# Fitting a nanobody to a DnaD domain protein

The target is a DnaD domain-containing protein from Bacillota, possibly just one domain of it. The site combines a helical surface, both polar and hydrophobic, with greasy side chains from neighboring strands.

Target sequence: MAKKDPWNEPWFNQVAWLFAHLEDLHLDAREALIALLILDANAHNLPISPEVFAAKAKISEEEVDTIFNILSSRGYLKIDVVQGKVCFLMDGLMKNANPSGVSLSKSIISDFEEEFGRDLSVFEMQKILDLCETFGERQVVCALNEAVVYDKKSLNYIENVLVSWRNKGLSTEELESGKR

Starting nanobody: EVQLVESGGGLVEAGGSLRLSCVASGLTSSLFSMAWFRQVPGQEREFVSHISLLFGLTYYADSVKGRFTISRDNAKNAMYLQMNELKPDDTAVYYCAANGRYGVNRDDPSQYDFWGQGTQVTVSS

Backbone model:
Amino acid sequence: MAKKDPWNEPWFNQVAWLFAHLEDLHLDAREALIALLILDANAHNLPISPEVFAAKAKISEEEVDTIFNILSSRGYLKIDVVQGKVCFLMDGLMKNANPSGVSLSKSIISDFEEEFGRDLSVFEMQKILDLCETFGERQVVCALNEAVVYDKKSLNYIENVLVSWRNKGLSTEELESGKR
Amino acid sequence: EVQLVESGGGLVEAGGSLRLSCVASGLTSSLFSMAWFRQVPGQEREFVSHISLLFGLTYYADSVKGRFTISRDNAKNAMYLQMNELKPDDTAVYYCAANGRYGVNRDDPSQYDFWGQGTQVTVSS
Repeated sequence: MAKKDPWNEPWFNQVAWLFAHLEDLHLDAREALIALLILDANAHNLPISPEVFAAKAKISEEEVDTIFNILSSRGYLKIDVVQGKVCFLMDGLMKNANPSGVSLSKSIISDFEEEFGRDLSVFEMQKILDLCETFGERQVVCALNEAVVYDKKSLNYIENVLVSWRNKGLSTEELESGKR
Repeated sequence: EVQLVESGGGLVEAGGSLRLSCVASGLTSSLFSMAWFRQVPGQEREFVSHISLLFGLTYYADSVKGRFTISRDNAKNAMYLQMNELKPDDTAVYYCAANGRYGVNRDDPSQYDFWGQGTQVTVSS
């Protein structure tokens, strides 16, 4: 048995799964349609091309490529080259689905995206979550606010701020009150 | 590791043309995109053009659309930027950049993994 992940089992219906879990995924309607088209193409060994998907979705090829980039940045799609063949892997849909009862971590990711002025990559999101695990979400929010005040919007700077505060022995309550 | 080497810069009069080249070497099979950025001293790097190596799709900053053309020769691992109708405002150091992953913003220089050393383009009035 694939102990935790049936995604690649021959009996697993990936399309049905996606329909059943749309509310657990960060996908708008066009993004969901493109994800479905990738799943269908993988299941039937059809070519994956921006030209074909653009025609089916009635959008431009550039918009299809942009959606591929968005799906990849959210960890839903991984495009990989294996033995010279391009593979469009979608098991990230199941791995990164976020069931109802989502932690405050989603709220903090939105705060970072707003302040950075862009979507975050999977690597950036994982770094933020790691910082939250190490320092606590409340302190990470304080560090983000500090970075905004000084116009130092980088995760490296934010981590350095958090380390500095820990070295000074500042509590979460002290940091929230403005003590530095 | 990937190394990028630009060439083709120089001095040209307004209205003239230049063709920049960028040759990639090393683990080039891992690249998904290449791009051109430009920088004027004291300013951040500005997006110029991008090419998807997987799908061959091209993207341009509004300021260069219709004047610049990005292209690639896969056999030579080379990328080109044909610059026509050059203006004094196009004067900058031009950088070749490349990325080995999908899921990044095309016009954000902080998202590119590999960079060349740059080539100067100067457009005289």

Residues are numbered sequentially along each chain, with no antibody numbering scheme. Every structure and binding outcome here comes from computation, not experiment. Each round alters the working design, the best nanobody so far, and is judged against it.

## 1. Gly103Lys

Problem: The backbone of Gly103, in CDR3, hydrogen-bonds to target Asn69. What does adding a lysine side chain do?

Solution: Predicted binding is greatly reduced, and the model finds no reliable placement for the nanobody. The loop may need glycine's small size or flexibility here.

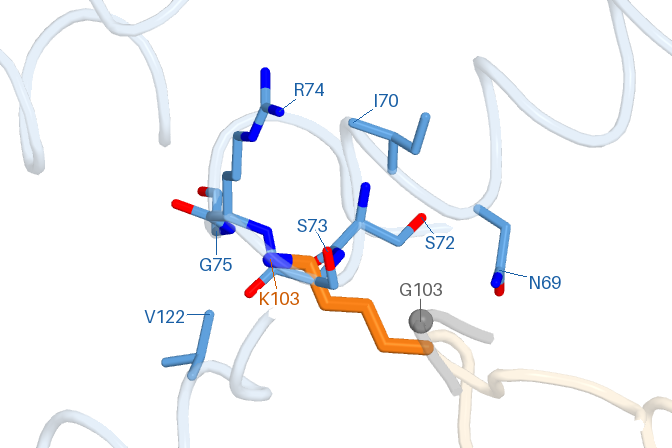
Gly103Lys overlaid on the earlier pose near target Asn69, Ser72 and Ser73, with the old side chain gray, the new orange and target residues blue. Throughout, dashed lines are the polar contacts of just the one model drawn; the text counts only contacts that most of the models share.

## 2. Val104Tyr

Problem: Val104 in CDR3 only grazes target Asn69. How does a large aromatic compare?

Solution: The substitution is predicted to be helpful and joins the working design. Tyrosine also just grazes Asn69, so the contacts leave the gain unexplained.

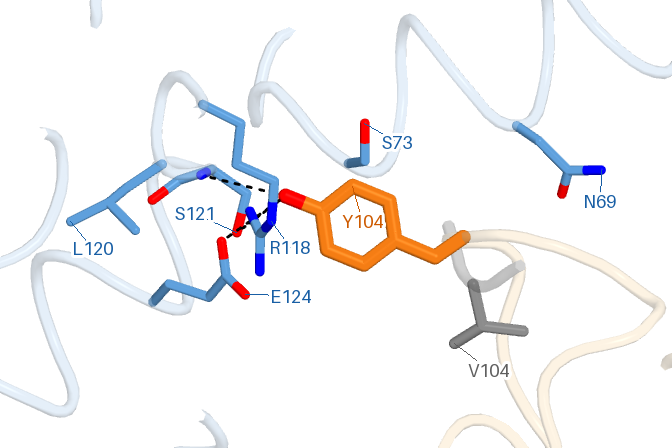
Val104Tyr with target Asn69, Ser73 and Arg118.

## 3. Phe32Thr/Phe55Met/Arg106Ile

Problem: Phe32 (CDR1) rests against target Ile79, and Phe55 (CDR2) against target Pro50, Phe68 and Phe88. Arg106 (CDR3) forms a salt bridge with target Asp65 and a hydrogen bond with Thr66. What if all three change?

Solution: The variant ranks far lower, with no dependable binding geometry. Two rings and a charge disappear together, so no single loss can be blamed.

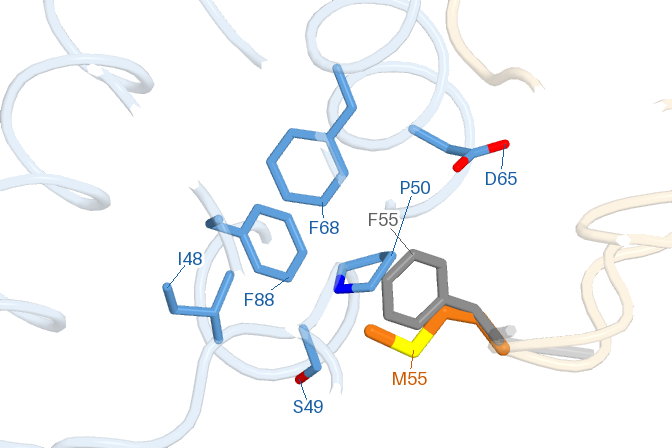
Phe55Met overlaid on the earlier pose, with target Pro50, Phe68 and Phe88.

## 4. Ser52Asn

Problem: Ser52 in CDR2 makes no consistent contact with the target. Does asparagine change anything?

Solution: Predicted binding is improved, and Asn52 is kept. The longer side chain reaches target Asp65 with a hydrogen bond, which may steady the interface. Binder Leu57 also gains contact with target Glu62, and the binder's Tyr104 backbone bonds to target Asn69.

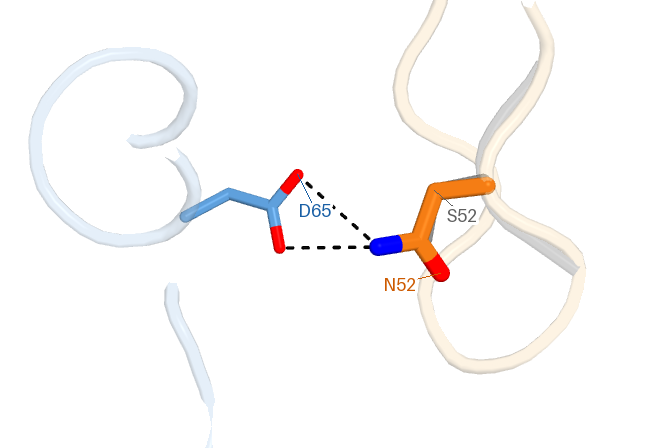
Ser52Asn with target Asp65.

## 5. Leu54Asp

Problem: Leu54 in CDR2 lightly brushes target Ile79. What happens with an acid here?

Solution: The predicted effect is strongly negative. Asp54 only skims target Val86, binder Leu57 loses target Pro50 and Glu62, and the Tyr104 backbone bond goes. A charge is probably costly beside these hydrophobic strands.

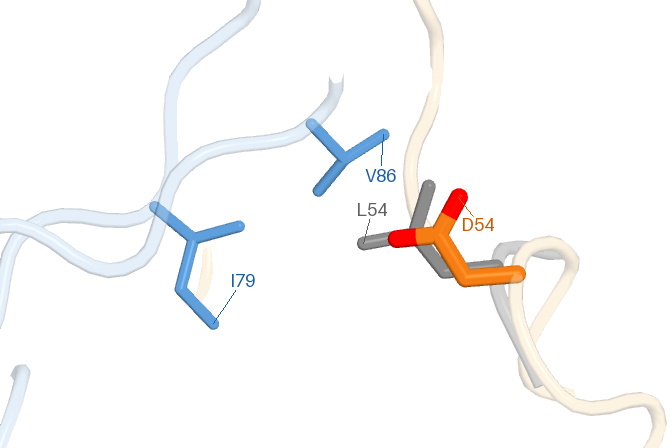
Leu54Asp with target Ile79 and Val86.

## 6. Phe32Tyr/Gly103Ala/Arg106Lys

Problem: Phe32 lies against target Ile79 and Val81, Gly103 bonds to target Asn69, and Arg106 holds target Asp65 and Thr66. How do three conservative substitutions fare?

Solution: This is a much poorer predicted binder. Tyr32 adds a hydrogen bond to the target's Ile79 backbone, but Ala103 trades the Asn69 bond for contact with target Ser72 and Ser73, and Lys106 has no lasting partner. The lost polar links plausibly outweigh the new one.

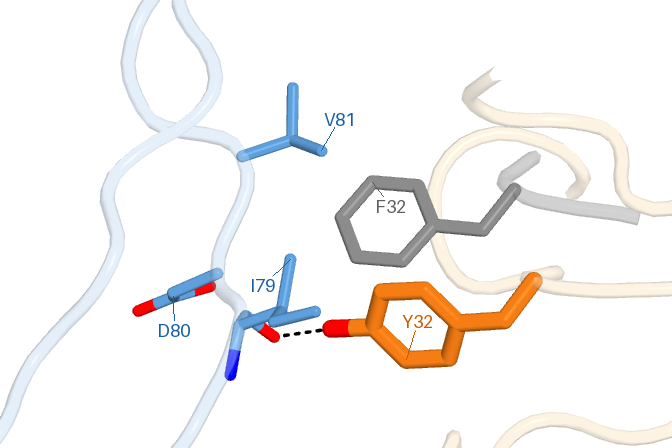
Phe32Tyr with target Ile79, Asp80 and Val81.

## 7. Tyr59His/Tyr102Thr/Arg106Leu

Problem: Tyr59 (CDR2) contacts target Glu62, and Tyr102 (CDR3) covers target Phe68, Asn69 and Ile79. Both hydrogen-bond to target Asp65, the salt-bridge partner of Arg106. What follows from replacing all three?

Solution: Predicted binding is sharply reduced. The nanobody repositions, with His59 bonding to target Asp65 and Thr66, and the Leu106 backbone to Asn69. Thr102 hardly reaches the target, and Gly103 loses its bond. The new links apparently cannot make up for the old arrangement.

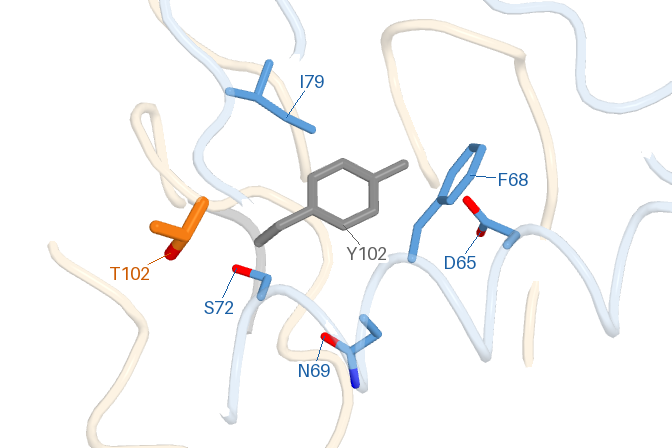
Tyr102Thr with target Asp65, Phe68, Asn69 and Ile79.

## 8. Tyr102Ile

Problem: Tyr102 bonds to target Asp65 while covering Phe68, Asn69 and Ile79. What does isoleucine alone do?

Solution: It is predicted to be harmful. Ile102 keeps target Asn69 and Ile79 and makes a backbone bond to Ser72, but loses Asp65 and Phe68. Tyrosine's reach and hydroxyl probably both matter.

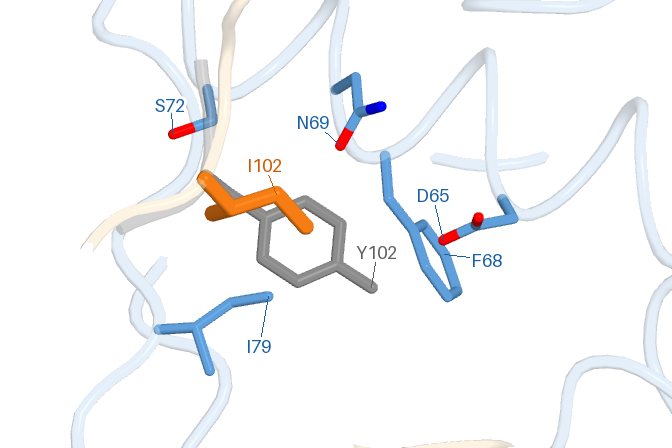
Tyr102Ile with target Asp65, Phe68, Asn69, Ser72 and Ile79.

## 9. Phe55Trp

Problem: Phe55 nestles among target Pro50, Phe68 and Phe88. How does a bigger ring do?

Solution: Predicted binding is essentially unchanged, so the working design keeps phenylalanine. Tryptophan retains those partners and adds target Ser49, suggesting spare room but little reward for filling it.

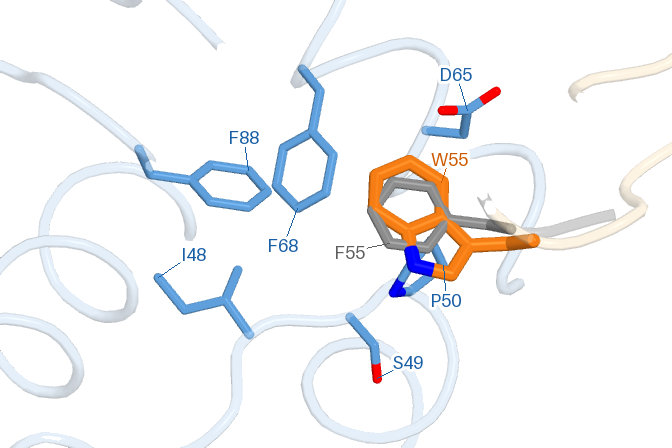
Phe55Trp with target Ser49, Pro50, Phe68 and Phe88.

## 10. Phe32Ile/Leu57Ile/Gly100Lys

Problem: Phe32 meets target Ile79 and Val81, while Leu57 (CDR2) lies along target Pro50, Glu61, Glu62 and Asp65. Gly100 (CDR3) has no regular partner. What is their combined replacement worth?

Solution: The variant ranks higher and becomes the working design. Ile57 keeps leucine's partners, Ile32 only brushes target Ile79, and Lys100 makes no lasting contact. Binder Ser30 now meets target Val81, and binder Tyr59 bonds to the target's Glu62 backbone. These indirect gains may help, but no one substitution can be credited.

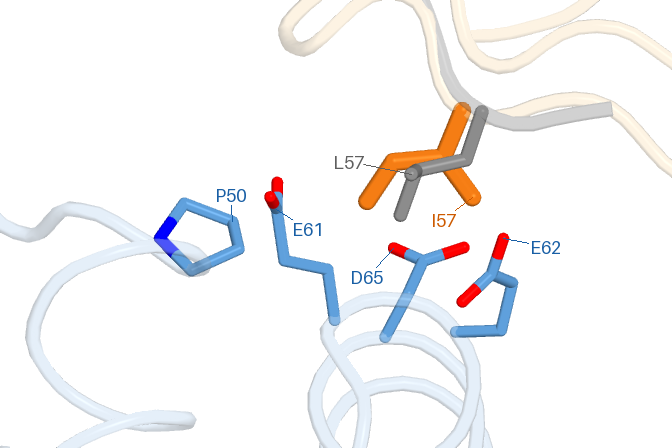
Leu57Ile with target Pro50, Glu61, Glu62 and Asp65.

## 11. Phe55Trp/Tyr59Lys/Tyr102His

Problem: Phe55 sits among target Pro50, Phe68 and Phe88. Both tyrosines bond to target Asp65, and Tyr59 also to the Glu62 backbone. How does this trio fare?

Solution: The combination is predicted to be very harmful. Trp55 keeps the hydrophobic contacts, Lys59 just grazes target Glu62, and His102 bonds to Asn69 instead of Asp65. Since tryptophan alone is predicted to be harmless, suspicion falls on the tyrosine replacements.

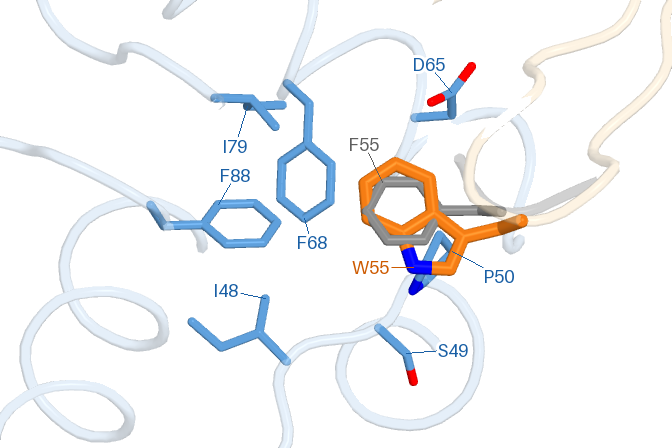
Phe55Trp, with the old binder overlaid on the new pose, near target Pro50, Phe68 and Phe88.

## 12. Ile32Phe/Tyr59Arg/Arg101Pro

Problem: Ile32 brushes target Ile79, Tyr59 bonds to target Glu62 and Asp65, and Arg101 (CDR3) has no consistent partner. What does changing these do?

Solution: The predicted effect is positive, and all three are carried forward. Arg59 lies against target Glu62 without tyrosine's hydrogen bonds, Pro101 skims target Asn69, and Phe32 makes no regular contact. Binder Leu31, Leu54 and Arg106 gain target Val86, Phe88 and Asn69, respectively. Proline may stiffen CDR3 and arginine may suit the acidic helix, though neither is tested alone.

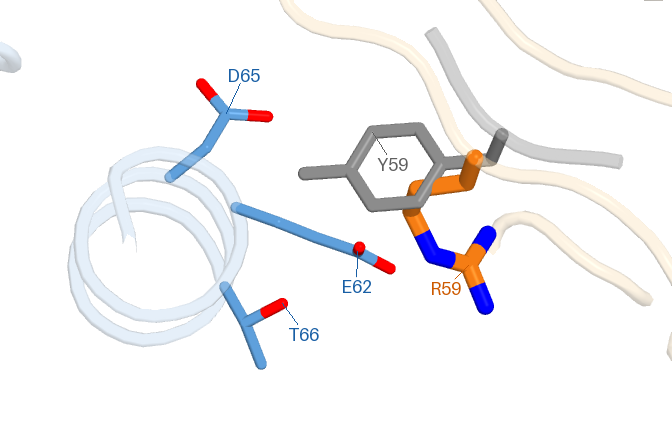
Tyr59Arg with target Glu62, Asp65 and Thr66.

## 13. Gly103Ile

Problem: Gly103 still bonds through its backbone to target Asn69. What about a branched hydrophobic side chain?

Solution: The design ranks much lower. That bond survives, but the nanobody sits differently, and its Tyr104 loses target Asn69 while its Leu31 loses target Val86. As with lysine, a side chain here seems to disturb the fit.

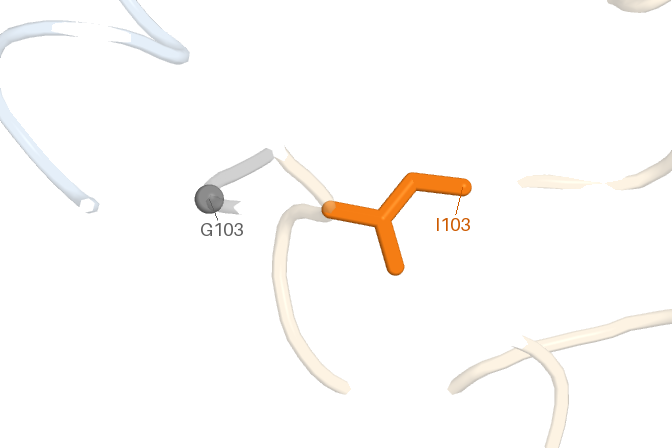
Gly103Ile, with the old binder overlaid on the new pose and no target residue near enough to draw.

## 14. Ile57Glu

Problem: Ile57 lies along target Pro50, Glu61, Glu62 and Asp65. How does glutamate compare?

Solution: It gives a far poorer predicted binder that the model cannot place with confidence. Repulsion from the neighboring target acids is the likely cause.

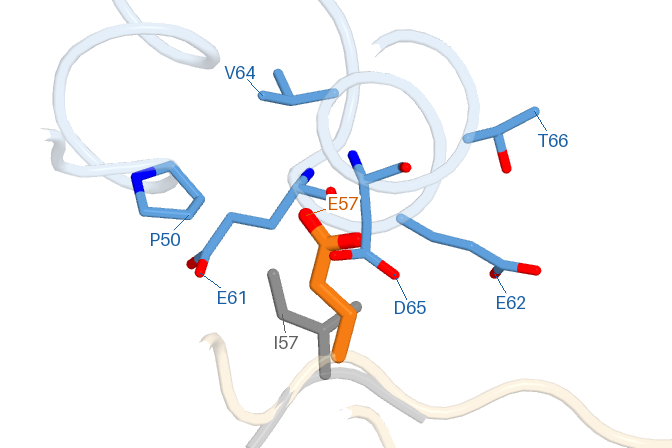
Ile57Glu overlaid on the earlier pose, with target Pro50, Glu61, Glu62 and Asp65.

## 15. Ile57Leu/Arg59Tyr/Tyr104Val

Problem: Ile57 lines the acidic helix, Arg59 touches target Glu62, and the Tyr104 backbone bonds to target Asn69. What if all three revert to their starting residues?

Solution: Predicted binding is greatly reduced. Tyr59 regains its bond to target Asp65, but Leu57 misses Glu62 and Val104 lacks the Asn69 bond. Binder Leu31 and Leu54 also lose their strand contacts. The three current residues appear to matter at least as a group.

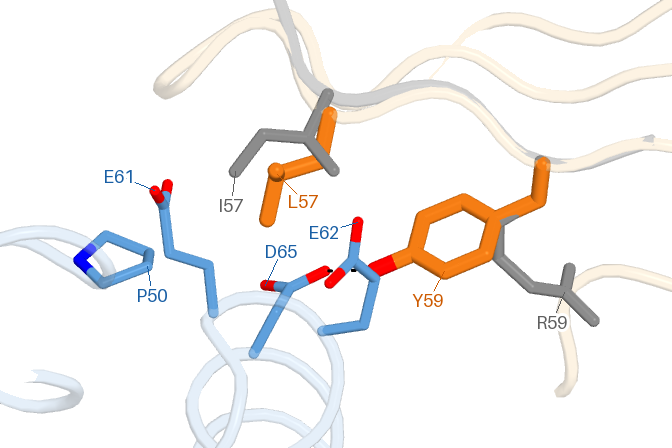
Ile57Leu and Arg59Tyr, with the old binder overlaid on the new pose, near target Pro50, Glu61, Glu62 and Asp65.

## 16. Tyr102Gln

Problem: Tyr102 spans target Asp65, Phe68, Asn69 and Ile79. What does a flexible polar side chain do there?

Solution: The predicted effect is strongly negative. The nanobody moves, and Gln102 only skims target Lys78 and Ile79. Glutamine can hydrogen-bond, but probably cannot replace the ring's broad surface.

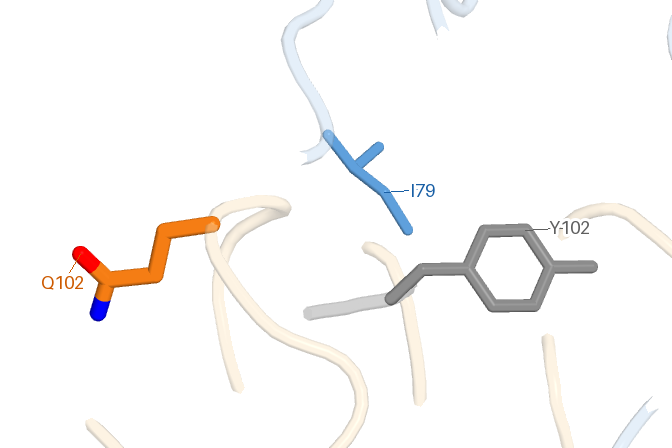
Tyr102Gln, with the old binder overlaid on the new pose, near target Ile79.

## What this target wants

The best design comes from round 12. It carries Ser52Asn/Leu57Ile/Tyr59Arg/Gly100Lys/Arg101Pro/Val104Tyr and is a far better predicted binder than the start, with a confidently modelled interface.

Final nanobody: EVQLVESGGGLVEAGGSLRLSCVASGLTSSLFSMAWFRQVPGQEREFVSHINLLFGITRYADSVKGRFTISRDNAKNAMYLQMNELKPDDTAVYYCAANKPYGYNRDDPSQYDFWGQGTQVTVSS

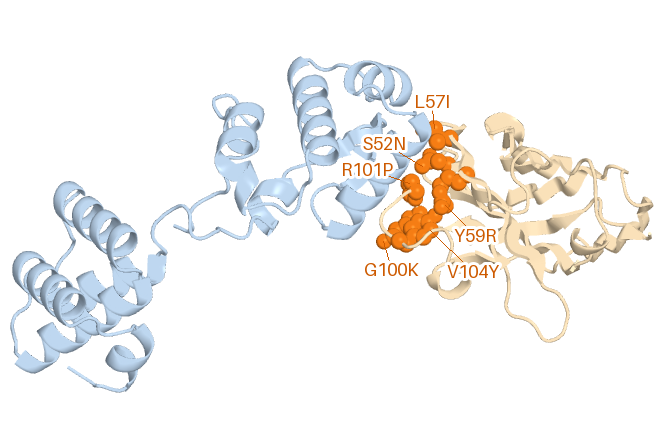
The final complex, with the target pale blue, the binder pale orange and side chains that differ from the start as orange spheres.

The predictions favor a CDR3 that grips target Asp65 and Asn69. Binder Tyr102 supplies both a ring and a hydroxyl, Gly103 and Tyr104 offer backbone bonds to Asn69, and Arg106 pairs with Asp65 and Thr66. Every variant replacing Tyr102, Gly103 or Arg106 ranks lower, although Arg106 is never changed alone.

Elsewhere, they favor hydrophobic binder residues: an aromatic at 55 for target Pro50, Phe68 and Phe88, leucines at 31 and 54 for the strands, and isoleucine at 57 along the helix. Binder Asn52 is predicted to help, though its Asp65 bond is not among the final contacts, and Arg59 fits beside target Glu62.

The changes to avoid, by these predictions, are acids at binder positions 54 and 57, any added bulk at 103, and trading away Tyr102.